# Mutating an antibody against a DUF433 domain-containing protein

The target, a DUF433 domain-containing protein: MTFPRITIDPEVMGGAPCVRQSRVPVATLLAMMAEGMSVTDILTDLPFLDEEDLAEVLNFAADAVRDRAAR

The starting antibody Fv, numbered sequentially along each chain: VH: QVQLVQSGAEVKKPGSSVKVSCKASGGSTSGLIFSWVRQAPGQGLEWMGGIIAIYDTTNYAQKFQGRVTITADESTSTAYMELSSLRSEDTAVYYCARVPRYLLYLPDLYFPYLTIWGQGTTVTVSS VL: QSALTQPASVSASPGQSITISCTGTSSDVGYGDFVSWYQQHPGKAPKLLIFDVNLRSSGVSHRFSGSKSGNTASLTISGLQAEDEADYYCASTTDDNKLVFGTGTKVTVL

Modelled complex:
Amino acid sequence: MTFPRITIDPEVMGGAPCVRQSRVPVATLLAMMAEGMSVTDILTDLPFLDEEDLAEVLNFAADAVRDRAAR
Amino acid sequence: QVQLVQSGAEVKKPGSSVKVSCKASGGSTSGLIFSWVRQAPGQGLEWMGGIIAIYDTTNYAQKFQGRVTITADESTSTAYMELSSLRSEDTAVYYCARVPRYLLYLPDLYFPYLTIWGQGTTVTVSS
Amino acid sequence: QSALTQPASVSASPGQSITISCTGTSSDVGYGDFVSWYQQHPGKAPKLLIFDVNLRSSGVSHRFSGSKSGNTASLTISGLQAEDEADYYCASTTDDNKLVFGTGTKVTVL
């Protein structure tokens, strides 16, 4: 699986996956969703993102969980 | 769409205080982080301070320390800025703005950028 | 904290590129990668253009780009258009978790 909207750079946030070229970690977006923030609420907070970014964050997390189980 | 709506214009005498409100609407009401910025006529932007509403944690620019009080009411999604001992040089437009909420999930809290701005509140201090 | 230093004004003809500097210290611009840029048209609230040195806010034209070297950040506007005539402010987070704005730059399109 490829995730063109997610960047993993050892020099950014200690290599944590971040959305786009930003310093916003995938894990942070997941935590916001887990708190019950809607797509609209998150995009208001981070207006440089779009719905497809959030969808890819979820797909990335799903892939990571699946890959962990297969290993 | 999320908006920040500020209270109306004020005319004040020197030595008095002003309290400006900033209500967030159209989005989630929890975990709001606000900043206050002013702009005197013909001058630049000046950060006054901010508040992390859920923790009731404030940080003030040194220039305003002791004169500014920033508060928030989570139940109404409203932030307030009160500036005391007003002088003529406090005549300005006062803006509230939102800081990204995702910063609550990072190890160090700070005010890196301002994403959504209120319409501004003109405060005129005249004798 | 002293304001970050920006040129008072910059002007150019339509289609040209301009660069606005924003100079601070090792305690703000030089401390981290938390520089932002705002555009303000007369009588309007500022609008976020660039954050984290070089990231464009949503809906901001690719003609706007940001960079930083040492204690100086830069905003570049390529392909200058009439609607780019406005005031521009940089801002930086400080090492004690405050925000400091630059002095502002008036951009004039000739």

All structures and binding effects here come from computation, not from measurement.

## Trial 1

Heavy-chain Tyr102 in CDR-H3 lies against target Val24, Thr28, Met32 and Leu46 and makes a backbone hydrogen bond to Asp45. Light-chain Ser57 in CDR-L2 grazes target Pro47 and Phe48. What happens with heavy-chain Tyr102Ser and light-chain Ser57Asp together?

Computed binding goes down, so the starting design remains the incumbent, the best so far. Neither new residue can be placed reliably. Stripping a ring from a hydrophobic patch could be costly, as could putting a charge beside nonpolar residues, but this trial cannot separate the two.

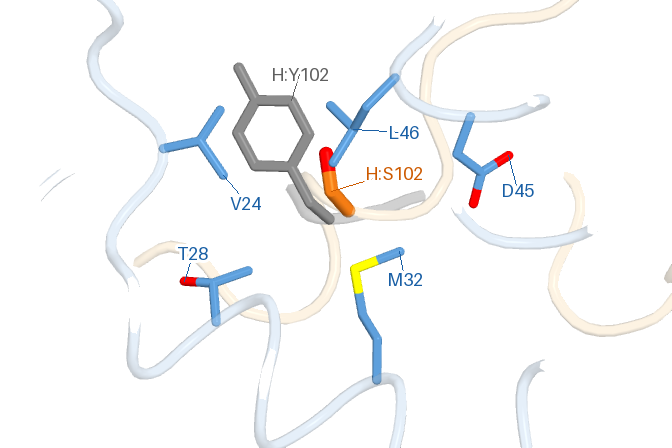
Heavy-chain Tyr102Ser, with the old side chain gray, the new one orange, and target Val24, Thr28, Met32, Asp45 and Leu46 blue. Here and below, any dashes link polar atoms that lie close in one sampled model; the description keeps to bonds found in a majority of the models.

## Trial 2

Light-chain Phe34 in CDR-L1 only brushes target Arg23. What does adding a hydroxyl through Phe34Tyr do?

The mutation is predicted to be neutral and is not kept. Tyrosine rests more fully against target Arg23, but the closer contact apparently adds little.

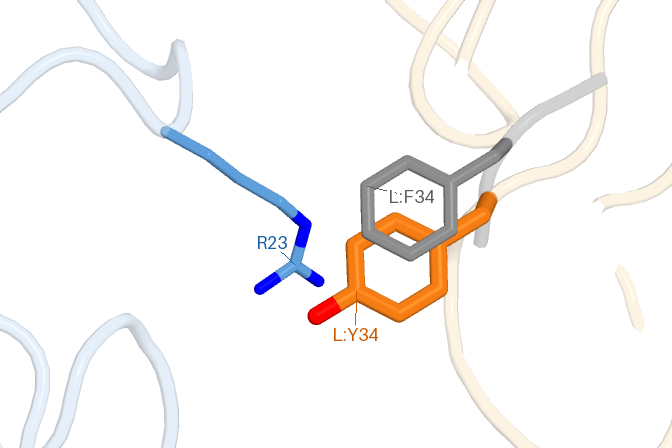
Light-chain Phe34Tyr beside target Arg23.

## Trial 3

Light-chain Ser57 is just within reach of target Pro47 and Phe48. How does the design fare with Ser57Ile?

Predicted binding is stronger, and this design becomes the incumbent. Isoleucine settles against target Pro47, and neighboring light-chain Ser58 gains a backbone-to-backbone hydrogen bond with that proline. The branched hydrocarbon probably suits the nonpolar proline ring and may also steady the loop.

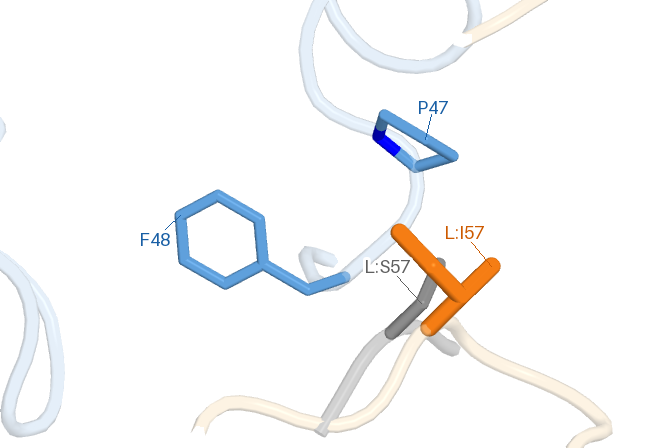
Light-chain Ser57Ile with target Pro47 and Phe48.

## Trial 4

Light-chain Ser58 in CDR-L2 touches target Phe48 and hydrogen-bonds to the Pro47 backbone through both its side chain and its own backbone. What follows from Ser58His?

Computed binding is essentially unchanged, and the incumbent stays. Histidine keeps only the bond between backbones. Elsewhere, heavy-chain Arg101 moves its salt bridge from target Glu35 to Asp45. Either the serine side chain contributes little, or the gains and losses cancel.

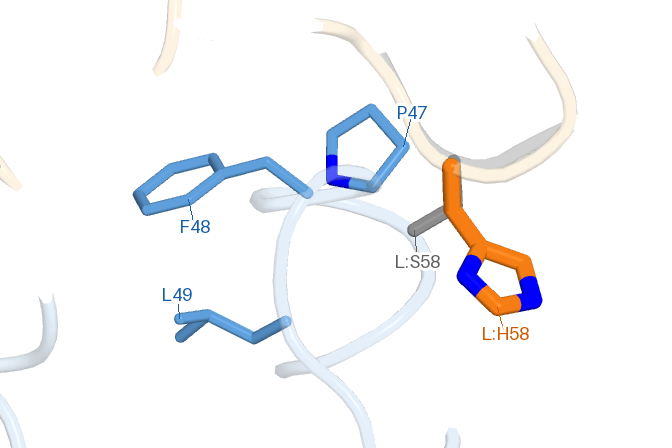
Light-chain Ser58His near target Pro47, Phe48 and Leu49.

## Trial 5

Heavy-chain Tyr105 in CDR-H3 lies along the target's helical residues Thr28, Ala31, Met32 and Glu35, and hydrogen-bonds to Glu35. What is the effect of Tyr105Ile?

It is predicted to weaken binding greatly, so tyrosine stays. The isoleucine's position is uncertain. A likely explanation is that a shorter, branched side chain can neither cover the helix as a flat ring does nor offer a hydroxyl to the glutamate.

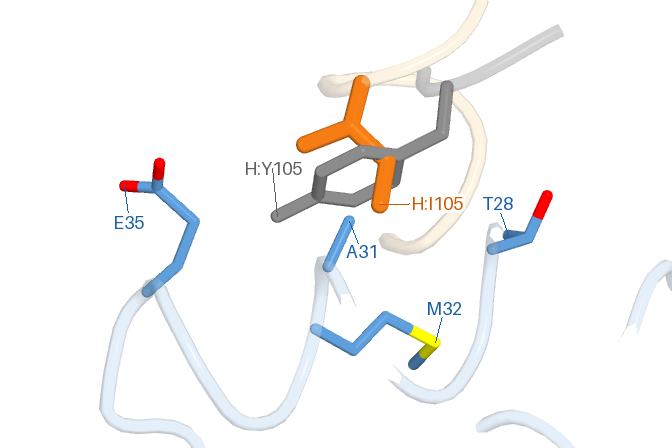
Heavy-chain Tyr105Ile with target Thr28, Ala31, Met32 and Glu35.

## Trial 6

Light-chain Phe51, a framework residue, rests against target Phe48. How does Phe51Tyr compare?

Predicted binding is weaker, and the mutation is dropped. The tyrosine has no dependable placement, so contacts cannot explain the result. Its hydroxyl may be unwelcome in a nonpolar spot with no suitably placed partner.

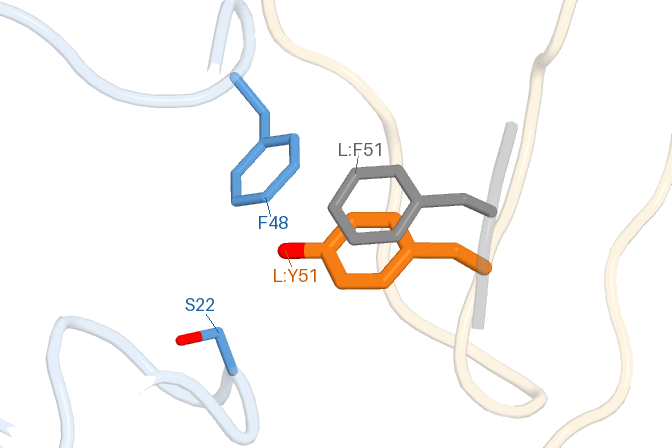
Light-chain Phe51Tyr beside target Ser22 and Phe48.

## Trial 7

In light-chain CDR-L2, Leu55 contacts target Gln21 and Ser22, while Ile57 contacts target Pro47. What comes of combining Leu55Ile with Ile57Ser?

The pair is predicted to be deleterious, and the incumbent stands. Neither residue is modelled with confidence. Restoring serine presumably gives up the gain of trial 3, which leaves the effect of the altered branching at light-chain position 55 unknown.

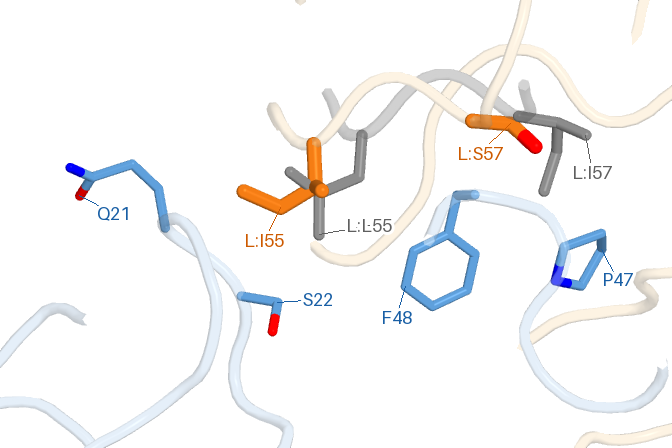
Light-chain Leu55Ile and Ile57Ser with target Gln21, Ser22, Pro47 and Phe48.

## Trial 8

In the incumbent, heavy-chain Tyr102 meets target Val24, Met32 and Leu46, with a backbone hydrogen bond to Asp45, and light-chain Phe51 meets target Phe48. What do heavy-chain Tyr102Phe and light-chain Phe51Trp do together?

Computed binding goes up, and both mutations are carried forward. Phenylalanine preserves the tyrosine's contacts, while tryptophan spreads across target Leu46, Pro47 and Phe48. Heavy-chain Pro100 now reaches target Asp45 and light-chain Leu55 reaches target Phe48, though heavy-chain Ser28 loses its packing against target Asp41. Broader coverage of the hydrophobic loop is a plausible cause, but neither mutation is tested alone.

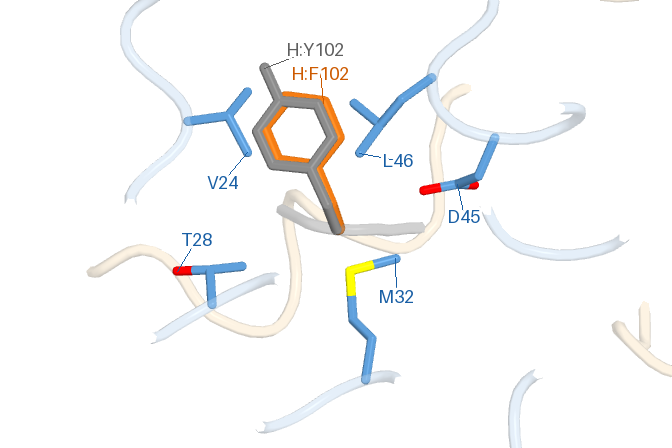
Heavy-chain Tyr102Phe among target Val24, Thr28, Met32, Asp45 and Leu46.

## Trial 9

Heavy-chain Ser28 in CDR-H1 hydrogen-bonds to target Asp41. What happens when Ser28Trp puts a large ring system there?

The mutation is predicted to strengthen binding and joins the incumbent. Tryptophan covers target Gly36, Met37 and Asp41, and its backbone hydrogen-bonds to Asp41. The newly buried surface seems to outweigh the loss of both the salt bridge from heavy-chain Arg98 to target Asp45 and the packing of heavy-chain Tyr105 against target Glu35.

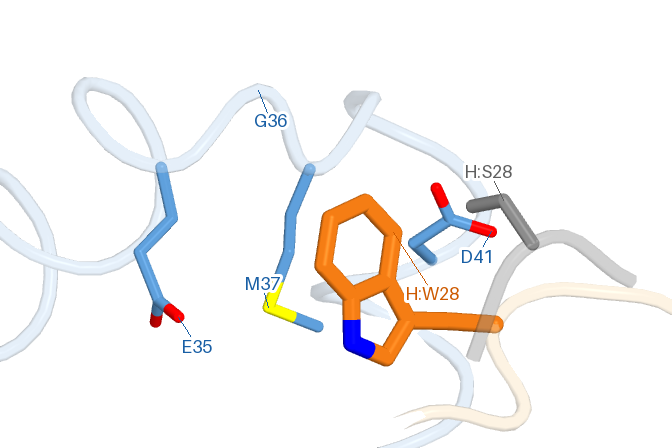
Heavy-chain Ser28Trp with target Glu35, Gly36, Met37 and Asp41.

## Trial 10

Light-chain Phe34 now sits against target Arg23. What does Phe34Tyr do in this setting?

Predicted binding stays about level, so phenylalanine remains. Tyrosine makes the same contact with the arginine, again suggesting that the hydroxyl offers nothing useful here.

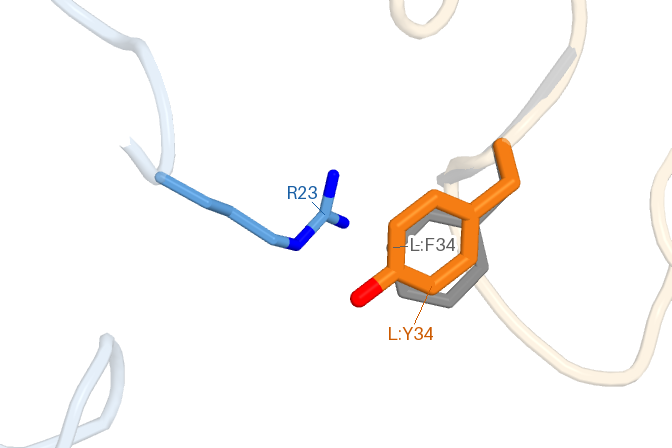
Light-chain Phe34Tyr next to target Arg23.

## Trial 11

Heavy-chain Arg101 in CDR-H3 forms a salt bridge with target Glu35, touches Met37 and makes a backbone hydrogen bond to Asp45. Light-chain Ile57 leans on target Pro47. What results from heavy-chain Arg101Asp plus light-chain Ile57Val?

Computed binding goes down sharply, and both are discarded. Aspartate keeps the backbone bond, loses the arginine's other contacts and puts a negative charge near target Asp45. Among other shifts, heavy-chain Tyr105 loses its hydrogen bond to target Glu35. Valine still touches target Pro47, so charge reversal against an acidic surface is the likelier cause, although it is not isolated.

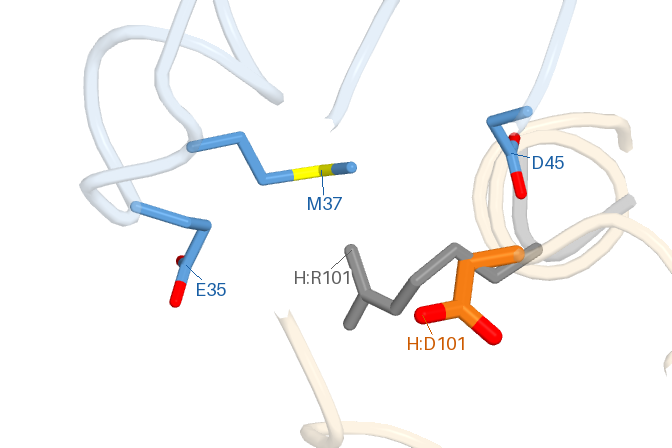
Heavy-chain Arg101Asp with target Glu35, Met37 and Asp45.

## Trial 12

Heavy-chain Pro100 in CDR-H3 lies against target Asp45. How does the design respond to Pro100Ile?

Predicted binding is much weaker, and proline is retained. Isoleucine scarcely reaches target Asp45, heavy-chain Phe102 loses its backbone bond to that residue, and heavy-chain Tyr105 loses contact with target Ala31 and Met32. These spreading losses suggest that the rigid proline holds the loop in shape for its neighbors.

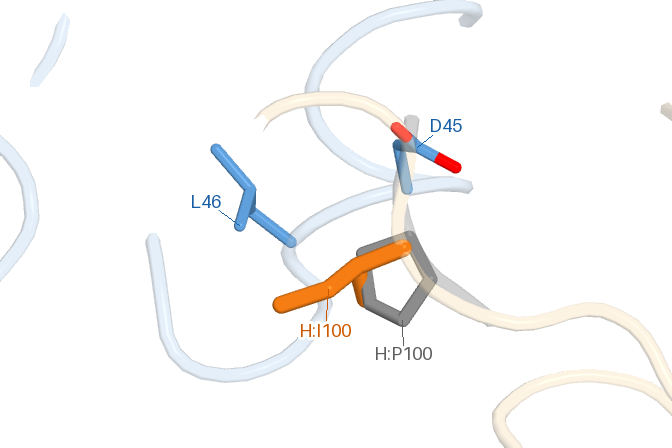
Heavy-chain Pro100Ile near target Asp45 and Leu46.

## Trial 13

Heavy-chain Gly27 in CDR-H1 skims target Asp41, and heavy-chain Thr115 in CDR-H3 contacts target Pro47. What is the effect of Gly27Ala with Thr115Ser?

Together they are predicted to be strongly deleterious, and the incumbent holds. Alanine still only skims target Asp41, and serine makes no lasting contact. Heavy-chain Trp28 loses its backbone bond to target Asp41 and heavy-chain Val2 leaves target Thr44, although heavy-chain Arg98 regains its salt bridge. The cost could lie in the missing threonine methyl, the lost flexibility of glycine, or both.

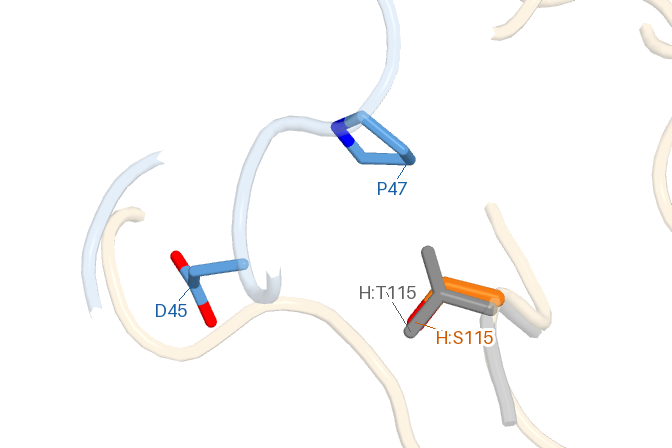
Heavy-chain Thr115Ser with target Asp45 and Pro47.

## Trial 14

Target Arg23 touches light-chain Phe34 and forms a salt bridge with light-chain Asp52 in CDR-L2. What happens with Phe34Gln and Asp52Glu?

The combination is predicted to be beneficial and becomes the incumbent. Glutamine has no persistent target contact. Glutamate lies against target Ser22 and Arg23 and hydrogen-bonds to the Arg23 backbone, in place of the salt bridge. Its longer reach may fit this loop better, though the credit belongs to the pair.

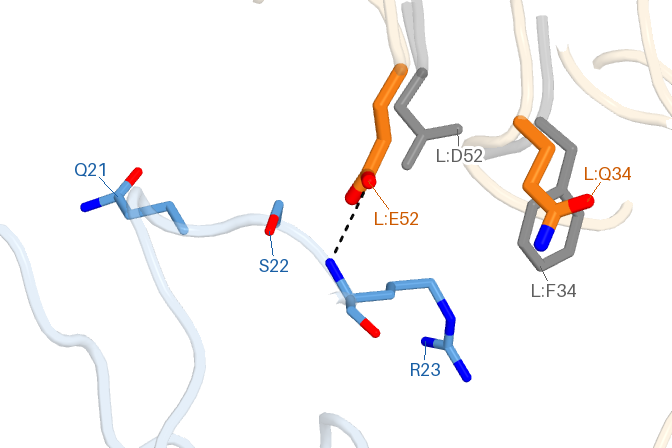
Light-chain Asp52Glu and Phe34Gln with target Gln21, Ser22 and Arg23.

## Trial 15

Heavy-chain Phe102 contacts target Val24, Thr28, Met32 and Leu46, with a backbone hydrogen bond to Asp45. What does Phe102Leu change?

Computed binding hardly moves, and phenylalanine stays. Leucine keeps the backbone bond and its contacts with target Val24 and Leu46, but not Thr28 or Met32. Heavy-chain Leu109 picks up target Met13, while light-chain Ser58 loses hydrogen bonds to the backbone of target Pro47 and Leu49. Hydrophobic bulk seems to matter more here than aromaticity.

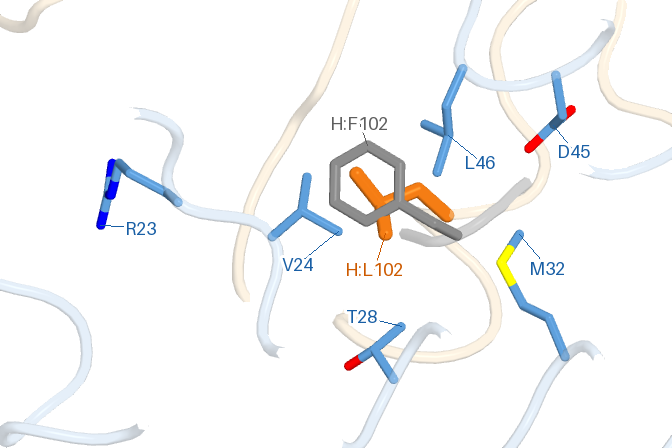
Heavy-chain Phe102Leu among target Arg23, Val24, Thr28, Met32, Asp45 and Leu46.

## Trial 16

Light-chain Ile57 rests on target Pro47. How does swapping it for an isomer, Ile57Leu, turn out?

The swap is predicted to weaken binding and is not adopted. Leucine also touches target Pro47, so the contacts do not explain the difference. Isoleucine's branch near the backbone may give a closer fit or a steadier loop.

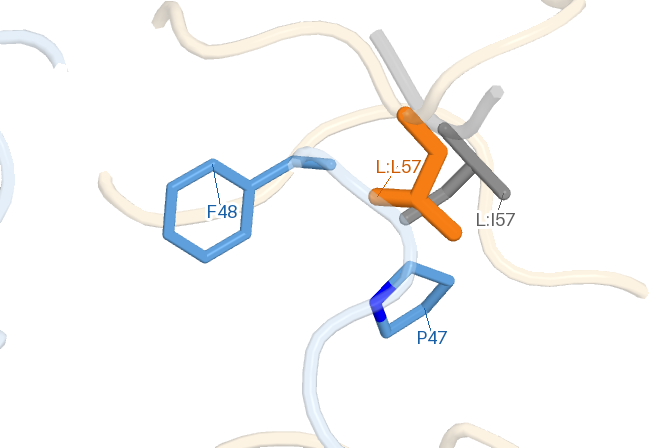
Light-chain Ile57Leu beside target Pro47 and Phe48.

## The final design

The best design overall is the incumbent from trial 14: VH: QVQLVQSGAEVKKPGSSVKVSCKASGGWTSGLIFSWVRQAPGQGLEWMGGIIAIYDTTNYAQKFQGRVTITADESTSTAYMELSSLRSEDTAVYYCARVPRFLLYLPDLYFPYLTIWGQGTTVTVSS VL: QSALTQPASVSASPGQSITISCTGTSSDVGYGDQVSWYQQHPGKAPKLLIWEVNLRISGVSHRFSGSKSGNTASLTISGLQAEDEADYYCASTTDDNKLVFGTGTKVTVL

It carries heavy-chain Ser28Trp and Tyr102Phe, with light-chain Phe34Gln, Phe51Trp, Asp52Glu and Ser57Ile. Its predicted binding is far stronger than that of the starting design, and its interface is modelled with confidence.

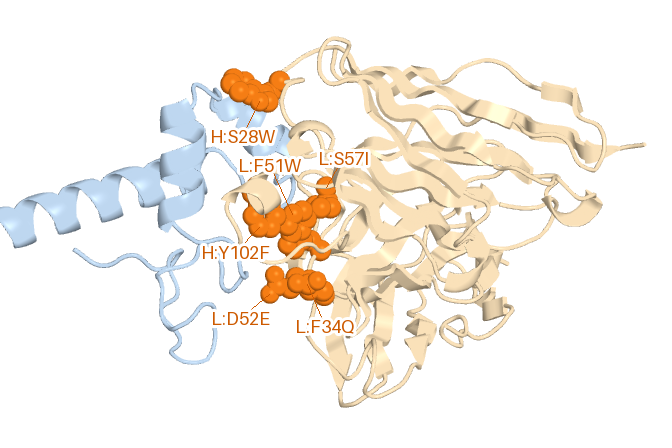
The whole final complex, with the target pale blue, the binder pale orange and the side chains that differ from the start as orange spheres.

## What this target wants from a binder

The predictions favor broad nonpolar coverage of the target loop from Leu46 to Phe48, supplied by light-chain Ile57 and Trp51, with heavy-chain Thr115 alongside. They also favor heavy-chain Trp28 over target Gly36, Met37 and Asp41, and a hydrophobic residue, either phenylalanine or leucine, at heavy-chain position 102 against target Val24 and Leu46.

Facing the target's helices and its acidic Glu35 and Asp45, the preferred heavy-chain arrangement is a rigid Pro100, a positive Arg101 and an aromatic, hydrogen-bonding Tyr105. Near target Ser22 and Arg23, light-chain Glu52 is favored together with Gln34. Support for light-chain Trp51 and for heavy-chain Arg101 and Thr115 likewise comes only from paired mutations.

The predictions argue against isoleucine at heavy-chain position 100 or 105, tyrosine at light-chain position 51 and leucine at light-chain position 57. With less certainty, they discourage a negative charge near target Asp45, serine at heavy-chain position 102 or 115, and replacing heavy-chain Gly27.